The starting design was a nanobody (VHH) modelled against a DUF6362 family protein from Marivita sp., with its CDR loops resting on a largely helical surface.

Target sequence: MGGDWTRAMVADRLDLAADVMRSLPPVGPQGYVSAWPEYLSSFADQVEQEPRMKKPLPSPRMITQADEAMLWLRWLDKDIGEILWARANRKPWKRITWRHGISRATAHRRYEYGLAVIVWRLNGRPVPRKRSMEFVIGQTV

Starting nanobody: QVQLQESGGGLVQPGGSLRLSCAASGTRVQFSPMGWYRQAPGKERELVASIDLFGDTEYAESVEGRFTISRDNVKNTLYLQMNSLKPEDTAMYYCRDELMESWGQGTQVTVSS

The two are predicted to dock like this:
């Protein structure tokens, strides 16, 4: 439902999407769940790793929600989307600031701005092109 | 964690073509900046091609016009199409997830007559 999204909810959904993407098996001809602990390559190798020793697979709803959240990143400028996705994948701020060549304060501001842009879009509001990042963030919860 | 498996390397004559593949798990190639790197004997590993989160590509000057990076989001696989191969392209080729800073084990490409 539009109109009720907050920056925290968007962040939580991106965090979930990152976890879901790490839990998915490789796409293969025999189906999705039976194949893919990190070293199980065939049924003959099952003594080394059983599929049930891995994390539980995400539900179809979780997969759908993860795919939707990943598409939100396409609404953002490239560097901002990369910052959001890096945080969802638990990269420390030091790695993000070094990779992007920016201060920690700038990285935090861009992160909050990215969340806010997604919130605006999900709540059905057009993102203003001529307003500051602070304005865009401040109009979200 | 992220696992990357390269394939498609081999021996090819100058002027030939190869298509390298990088099958990924623990990440989505659609939503990670990805790169192909190569390392010739006695040289440092160099970036060959990259594709960012939004599908924009960049190429090393030495391969531009001959190599094409792409991905198949359904198969969760990154590709490098290499055309008009030259002996100078001989190297071990590596796939990298730039976000997770993960490397594949590499696939050898050898271009010789």
């Amino acid at each position: 439902m539009g109109g009720d999204w907050t920056r925290a909810m968007v962040a939580d959904r991106l965090d979930l999407a990152a976890d879901v993407m790490r839990s998915l098996p490789p796409v293969g001809p025999q189906g999705y769940v039976s194949a893919w602990p990190e070293y199980l390559s065939s049924f003959a190798d099952q003594v080394e790793q059983e599929p049930r020793m891995k994390k539980p697979l995400p539900s179809p709803r979780m997969i759908t929600q993860a795919d939707e959240a990943m598409l939100w990143l396409r609404w953002l400028d490239k560097d901002i989307g990369e910052i959001l996705w890096a945080r969802a994948n638990r990269k420390p701020w030091k790695r993000i600031t070094w990779r992007h060549g920016i201060s920690r304060a700038t990285a935090h501001r861009r992160y909050e701005y990215g969340l806010a842009v997604i919130v605006w879009r999900l709540n059905g509001r057009p993102v203003p092109r001529k307003r500051s990042m602070e304005f865009v963030i401040g109009q979200t919860v | 964690q992220v696992q990357l498996q390269e394939s498609g390397g081999g021996l090819v004559q100058p002027g030939g073509s190869l298509r390298l593949s990088c099958a990924a798990s623990g990440t989505r190639v659609q939503f990670s900046p990805m790169g192909w790197y190569r390392q010739a004997p006695g040289k440092e590993r160099e970036l060959v091609a990259s594709i960012d989160l939004f599908g924009d590509t960049e190429y090393a000057e030495s391969v531009e016009g001959r190599f094409t990076i792409s991905r198949d989001n359904v198969k969760n696989t990154l590709y490098l199409q290499m055309n008009s191969l030259k002996p100078e392209d001989t190297a071990m080729y590596y796939c990298r997830d730039e976000l997770m800073e993960s490397w594949g084990q590499g696939t050898q490409v050898t271009v010789s007559s």

Residues are numbered sequentially along each chain, not by an antibody scheme. In CDR1, binder F31 lay against target M70 and made a backbone hydrogen bond to target W85. In CDR2, binder D52 formed a salt bridge with target K78, while binder F54 rested on target L73, R74 and K78. In CDR3, the backbones of binder E98 and L99 hydrogen-bonded to target R99 and K91, respectively. Binder L99 also sat against target A86 and N89, and binder E101 paired with target R95. Every structure here, and every rise, fall or lack of change in affinity, was estimated by computation rather than measured.

Trial 1 made the edit L99->P in CDR3, and predicted affinity decreased. The leucine had touched target A86 and N89 and hydrogen-bonded through its backbone to K91, whereas the proline variant could not be placed reliably. Proline restricts the backbone and lacks an amide hydrogen, so it may have disrupted the loop shape behind those contacts.

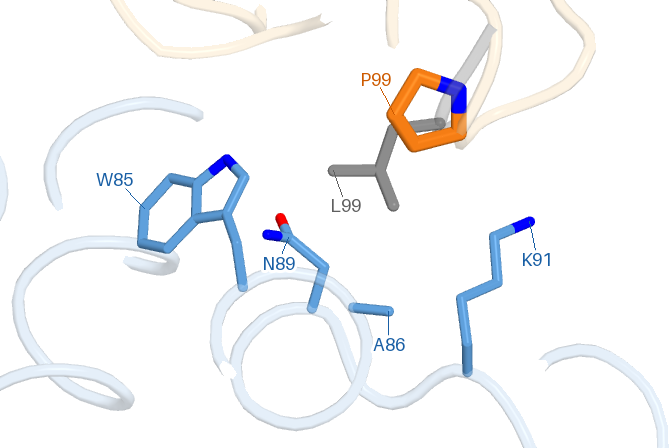
Binder edit L99->P, overlaid on the earlier pose, with the old side chain gray, the new one orange, and target W85, A86, N89 and K91 blue. These views use one predicted model apiece and draw its polar contacts as dashes; some don't hold up in repeat predictions, and the text doesn't count them.

Trial 2, P33->L in CDR1, left predicted affinity about the same. The proline had only grazed target E82, and in a shifted pose the leucine only grazed target R99. Neither side chain appeared to contribute much, and the starting design remained the current lead.

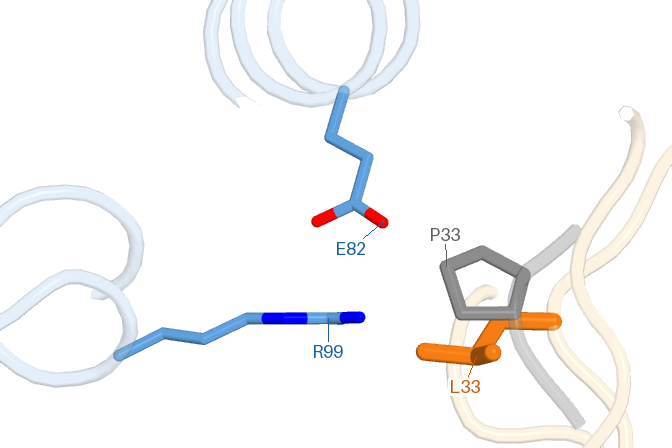
Binder edit P33->L with target E82 and R99.

Trial 3 introduced R28->K in CDR1, and the modelled interaction got stronger. The arginine had made glancing contact with target M21 and L24, while the lysine settled against L24. Since the charge was unchanged, the gain plausibly came from shape, with the slimmer lysine laying its methylene chain along the target leucine. The edit was carried forward.

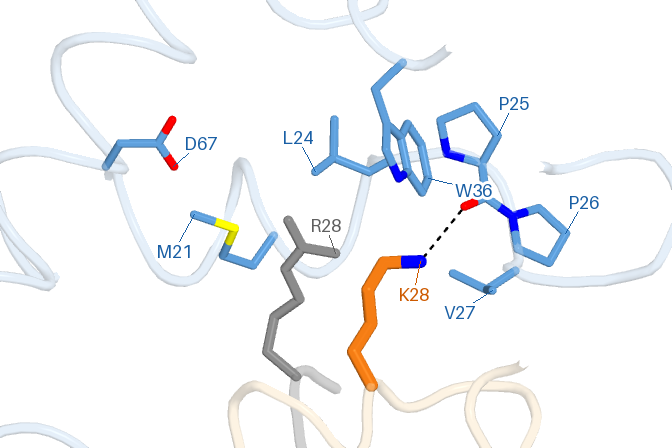
Binder edit R28->K with target M21, L24, P25, P26 and V27.

Trial 4, F54->Y in CDR2, gave a poorer predicted binder. In the current lead the phenyl ring lay on target L73 and R74, but with tyrosine no dependable pose emerged. The only addition was a hydroxyl, which suggested that the site lacked either room or a hydrogen-bonding partner for it. The phenylalanine stayed.

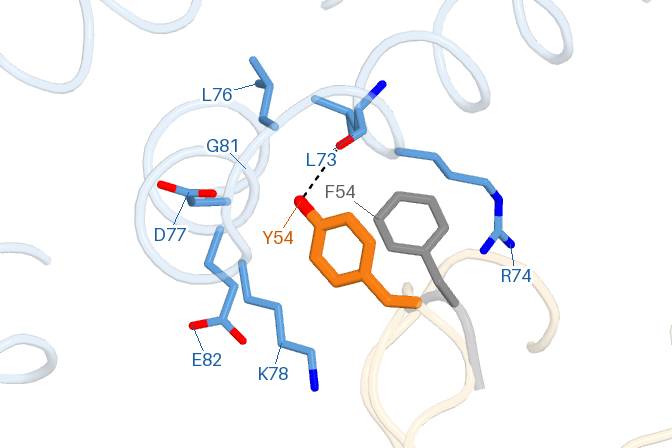
Binder edit F54->Y with target L73, R74, K78 and their neighbours.

In trial 5, the CDR3 edit E101->D made no appreciable difference to predicted affinity. The pose shifted, and aspartate formed a salt bridge with target R95 just as glutamate had. Here the negative charge seemed to matter more than the length of the side chain carrying it. The current lead kept its glutamate.

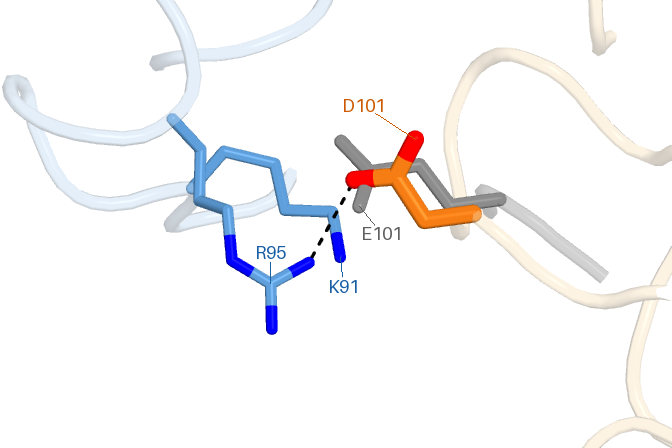
Binder edit E101->D with target K91 and R95.

Trial 6 tested E58->D in CDR2, and the modelled interaction was about as strong as before. The glutamate had scarcely reached target K78, and the shorter aspartate had no persistent partner. There was apparently little to lose, and the edit was not adopted.

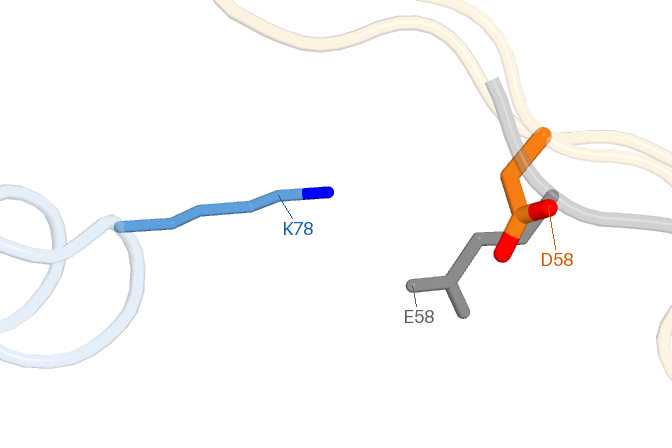
Binder edit E58->D with target K78.

Trial 7 made the edit M100->W in CDR3, and predicted affinity increased greatly. Methionine had merely brushed target K91. Tryptophan lay against target N89 and K91 and made a backbone hydrogen bond to target R95. The pose also moved, bringing binder F31 onto target L24, while binder E101 gained a salt bridge with target K91 and contact with target R99.

A broad indole ring can cover an amide or the aliphatic stem of a lysine, so it can suit even a fairly polar surface. The improvement probably reflected both this local fit and the reseating of the other residues. This variant became the current lead.

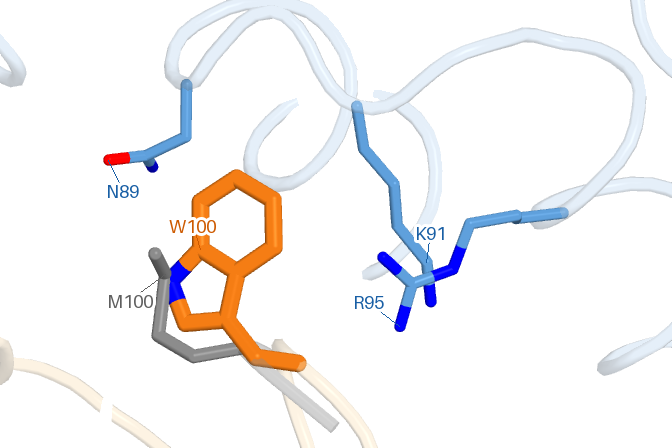
Binder edit M100->W with target N89, K91 and R95.

With trial 8, E101->G in CDR3, the modelled interaction got much weaker. The glutamate had formed salt bridges with target K91, R95 and R99, and glycine held no lasting contact at all. Farther away, binder F31 came off target L24, and binder framework residue V74 came off target V27. Together with the tolerance of aspartate in an earlier lead, this suggested that an acid facing the basic cluster helped anchor the whole nanobody. The edit was dropped.

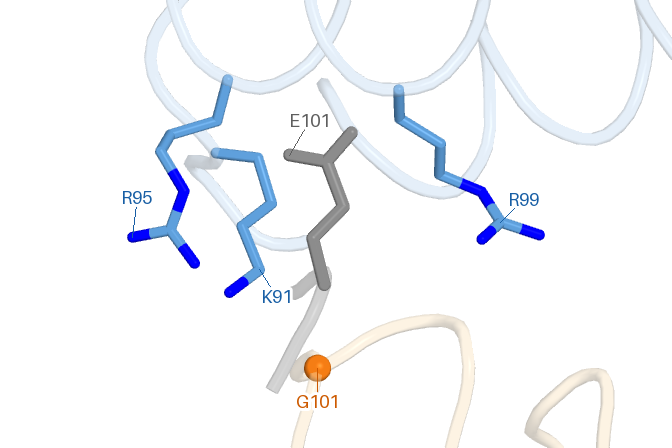
Binder edit E101->G with target K91, R95 and R99.

Trial 9, L53->F in CDR2, produced a far poorer predicted binder. Leucine had rested on target W85. Phenylalanine kept that contact and also reached target M70 and L73, while binder F54 picked up target M70 and L71. However, binder W100 lost its contact with target K91 and its backbone hydrogen bond to R95, and binder V74 left target V27. The bulkier ring seemed to gain local packing at the expense of more valuable contacts elsewhere, and leucine was retained.

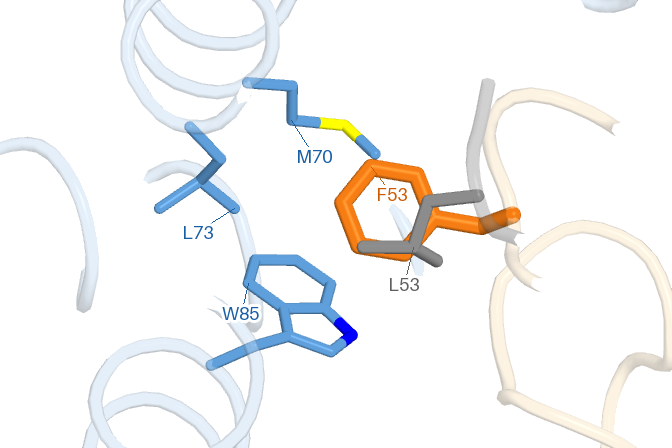
Binder edit L53->F with target M70, L73 and W85.

Trial 10 introduced F31->M in CDR1, an edit computed to enhance affinity. Phenylalanine had touched target M21, L24 and M70. In a shifted pose, methionine lay along the target helix at A18, M21 and R22 and preserved the backbone hydrogen bond to W85. Binder K28 gained hydrogen bonds to the backbone of target M21 and R22, although binder E58 lost a salt bridge it had by then formed with target K78. The flexible, unbranched methionine may have let CDR1 fit that helix more closely than a rigid ring allowed. The edit joined K28 and W100 in the current lead.

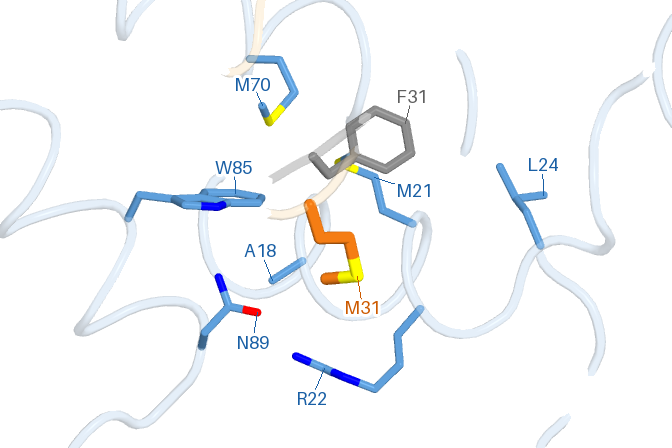
Binder edit F31->M with target A18, M21, R22, L24, M70 and W85.

In trial 11, F54->D in CDR2, predicted affinity decreased sharply. The ring had covered target M70, L73 and R74, and the aspartate variant had no trustworthy placement on the target. Despite the nearby arginine, this patch appeared to need a nonpolar partner, a reading that also fitted the tyrosine result. The current lead was unchanged.

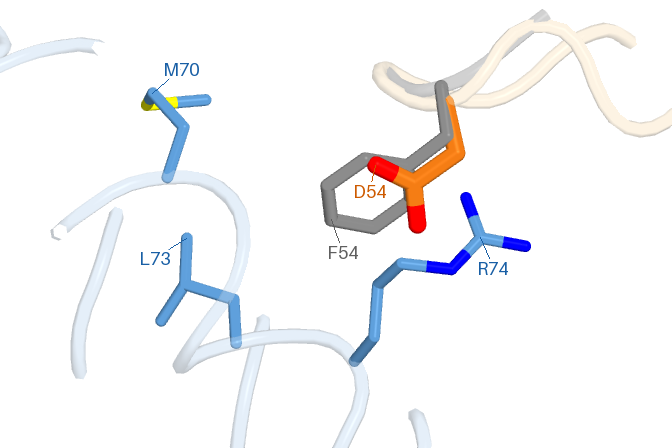
Binder edit F54->D, overlaid on the earlier pose, with target M70, L73 and R74.

Trial 12 tested L99->I in CDR3, and the modelled interaction became far weaker. Leucine had fitted against target W85, A86 and N89. Isoleucine kept W85 and the backbone hydrogen bond to K91 but no longer reached A86 or N89, and binder E101 lost its salt bridge with target K91. The two side chains are isomers, so the likely cause was shape, with branching next to the backbone fitting this spot less well. As after the proline edit, leucine stayed.

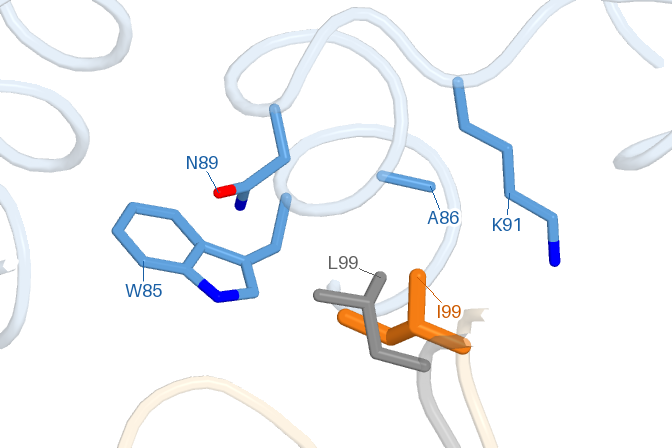
Binder edit L99->I with target W85, A86, N89 and K91.

Trial 13, E98->Q in CDR3, reduced the expected affinity. Glutamate had held target R99 through both a salt bridge and a backbone hydrogen bond, whereas glutamine made only marginal contact with it. The amide is nearly the same size as the acid, which pointed to charge as what kept this part of the loop engaged. The edit was set aside.

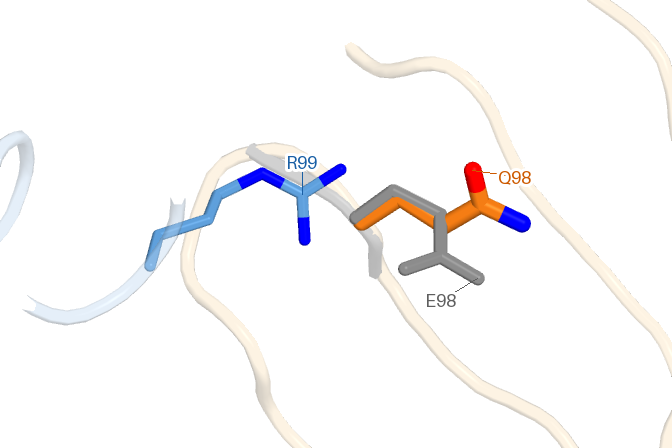
Binder edit E98->Q with target R99.

Trial 14 made the edit D56->T in CDR2, and predicted affinity held roughly steady. The aspartate's salt bridge with target R74 disappeared, and threonine found no stable contact in its place. The contacts alone did not explain why this cost so little, though an ion pair can be worth little when water competes for both charges. Aspartate remained in the current lead.

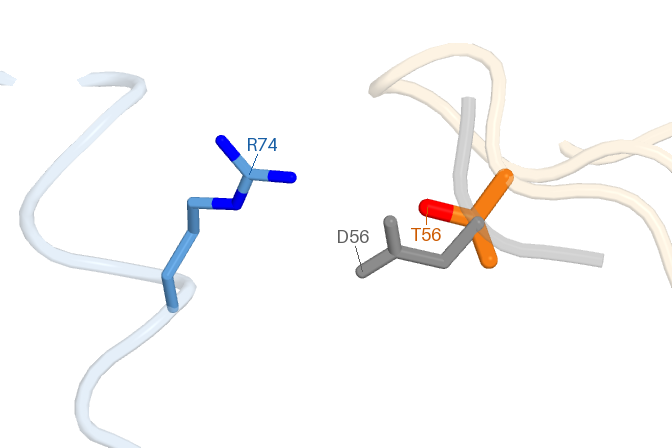
Binder edit D56->T with target R74.

Trial 15, L53->I in CDR2, yielded a comparable predicted binder. Both side chains sat against target M70 and W85. Unlike binder position 99, this site seemed indifferent to branching, although it had not accommodated the larger phenylalanine well. The edit was not carried forward.

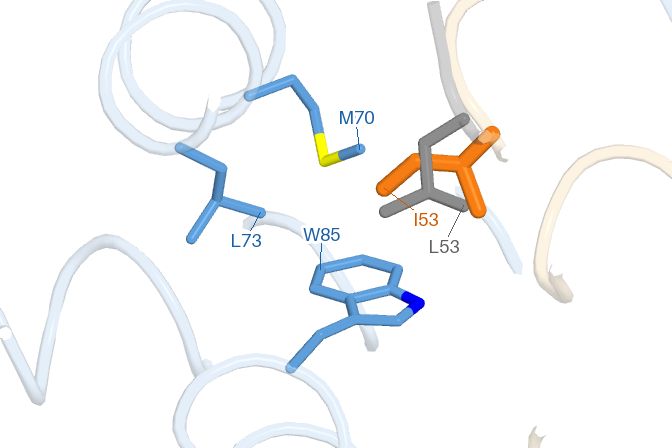
Binder edit L53->I with target M70, L73 and W85.

Trial 16 introduced M31->Y in CDR1, and predicted affinity decreased by a large margin. Methionine had lain on target A18, M21 and R22. With tyrosine the pose shifted, and the side chain kept M21 but exchanged A18 and R22 for M70. The backbone hydrogen bond to target W85 survived, and binder E58 regained its salt bridge with target K78. This resembled the earlier phenylalanine arrangement, suggesting that an aromatic ring here drew CDR1 away from its better fit along the helix. Methionine was kept.

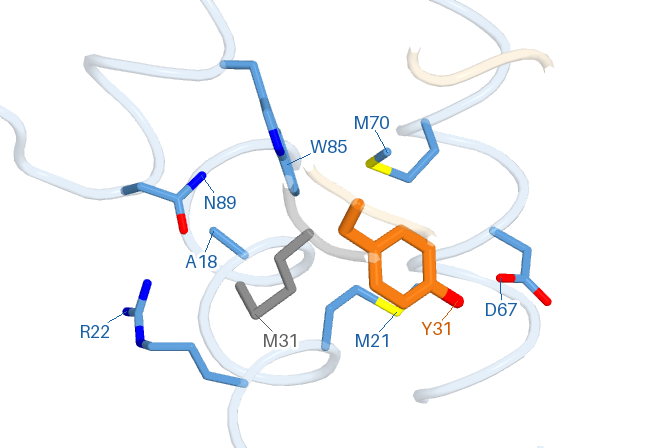
Binder edit M31->Y with target A18, M21, R22, M70 and W85.

The best design overall was the one reached in trial 10, carrying R28->K, F31->M and M100->W. It was a far better predicted binder than the starting design, and its interface was modelled with confidence.

Final nanobody: QVQLQESGGGLVQPGGSLRLSCAASGTKVQMSPMGWYRQAPGKERELVASIDLFGDTEYAESVEGRFTISRDNVKNTLYLQMNSLKPEDTAMYYCRDELWESWGQGTQVTVSS

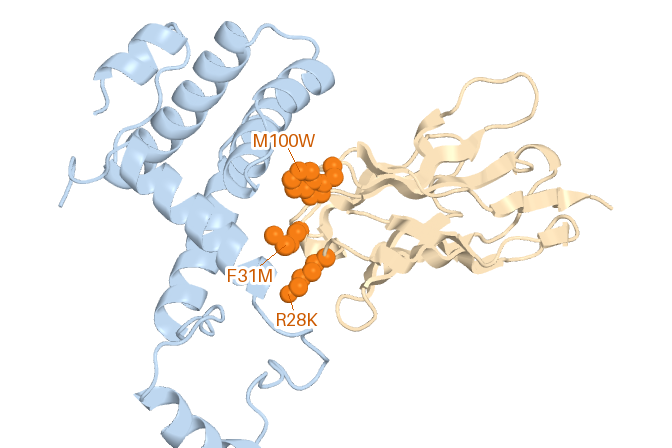
The whole final complex, with the target pale blue, the binder pale orange, and the changed binder side chains K28, M31 and W100 as orange spheres.

Against this target, the predictions favored a CDR3 that combined negative charge with closely fitted hydrophobic side chains. Acids at binder positions 98 and 101 met the basic cluster of target K91, R95 and R99. Between them, leucine at 99 fitted target W85, A86 and N89, and tryptophan at 100 covered target N89 and K91, with backbone hydrogen bonds securing the loop. In CDR1, the preference was for lysine at 28, bonding to the backbone of target M21, R22 and L24, and for a flexible methionine at 31 along target A18, M21 and R22. In CDR2, it was for leucine or isoleucine at 53 against target M70 and W85, and for phenylalanine at 54 on target M70, L73 and R74.

The predictions disfavored removing the charge at binder position 98 or 101, placing proline or isoleucine at 99, using an aromatic ring at 31 or 53, and adding polarity at 54. The edits tried at binder positions 33, 56 and 58 mattered little. Extra local packing or an added salt bridge was not enough to raise predicted affinity when it came with a poorer fit of CDR1 or CDR3.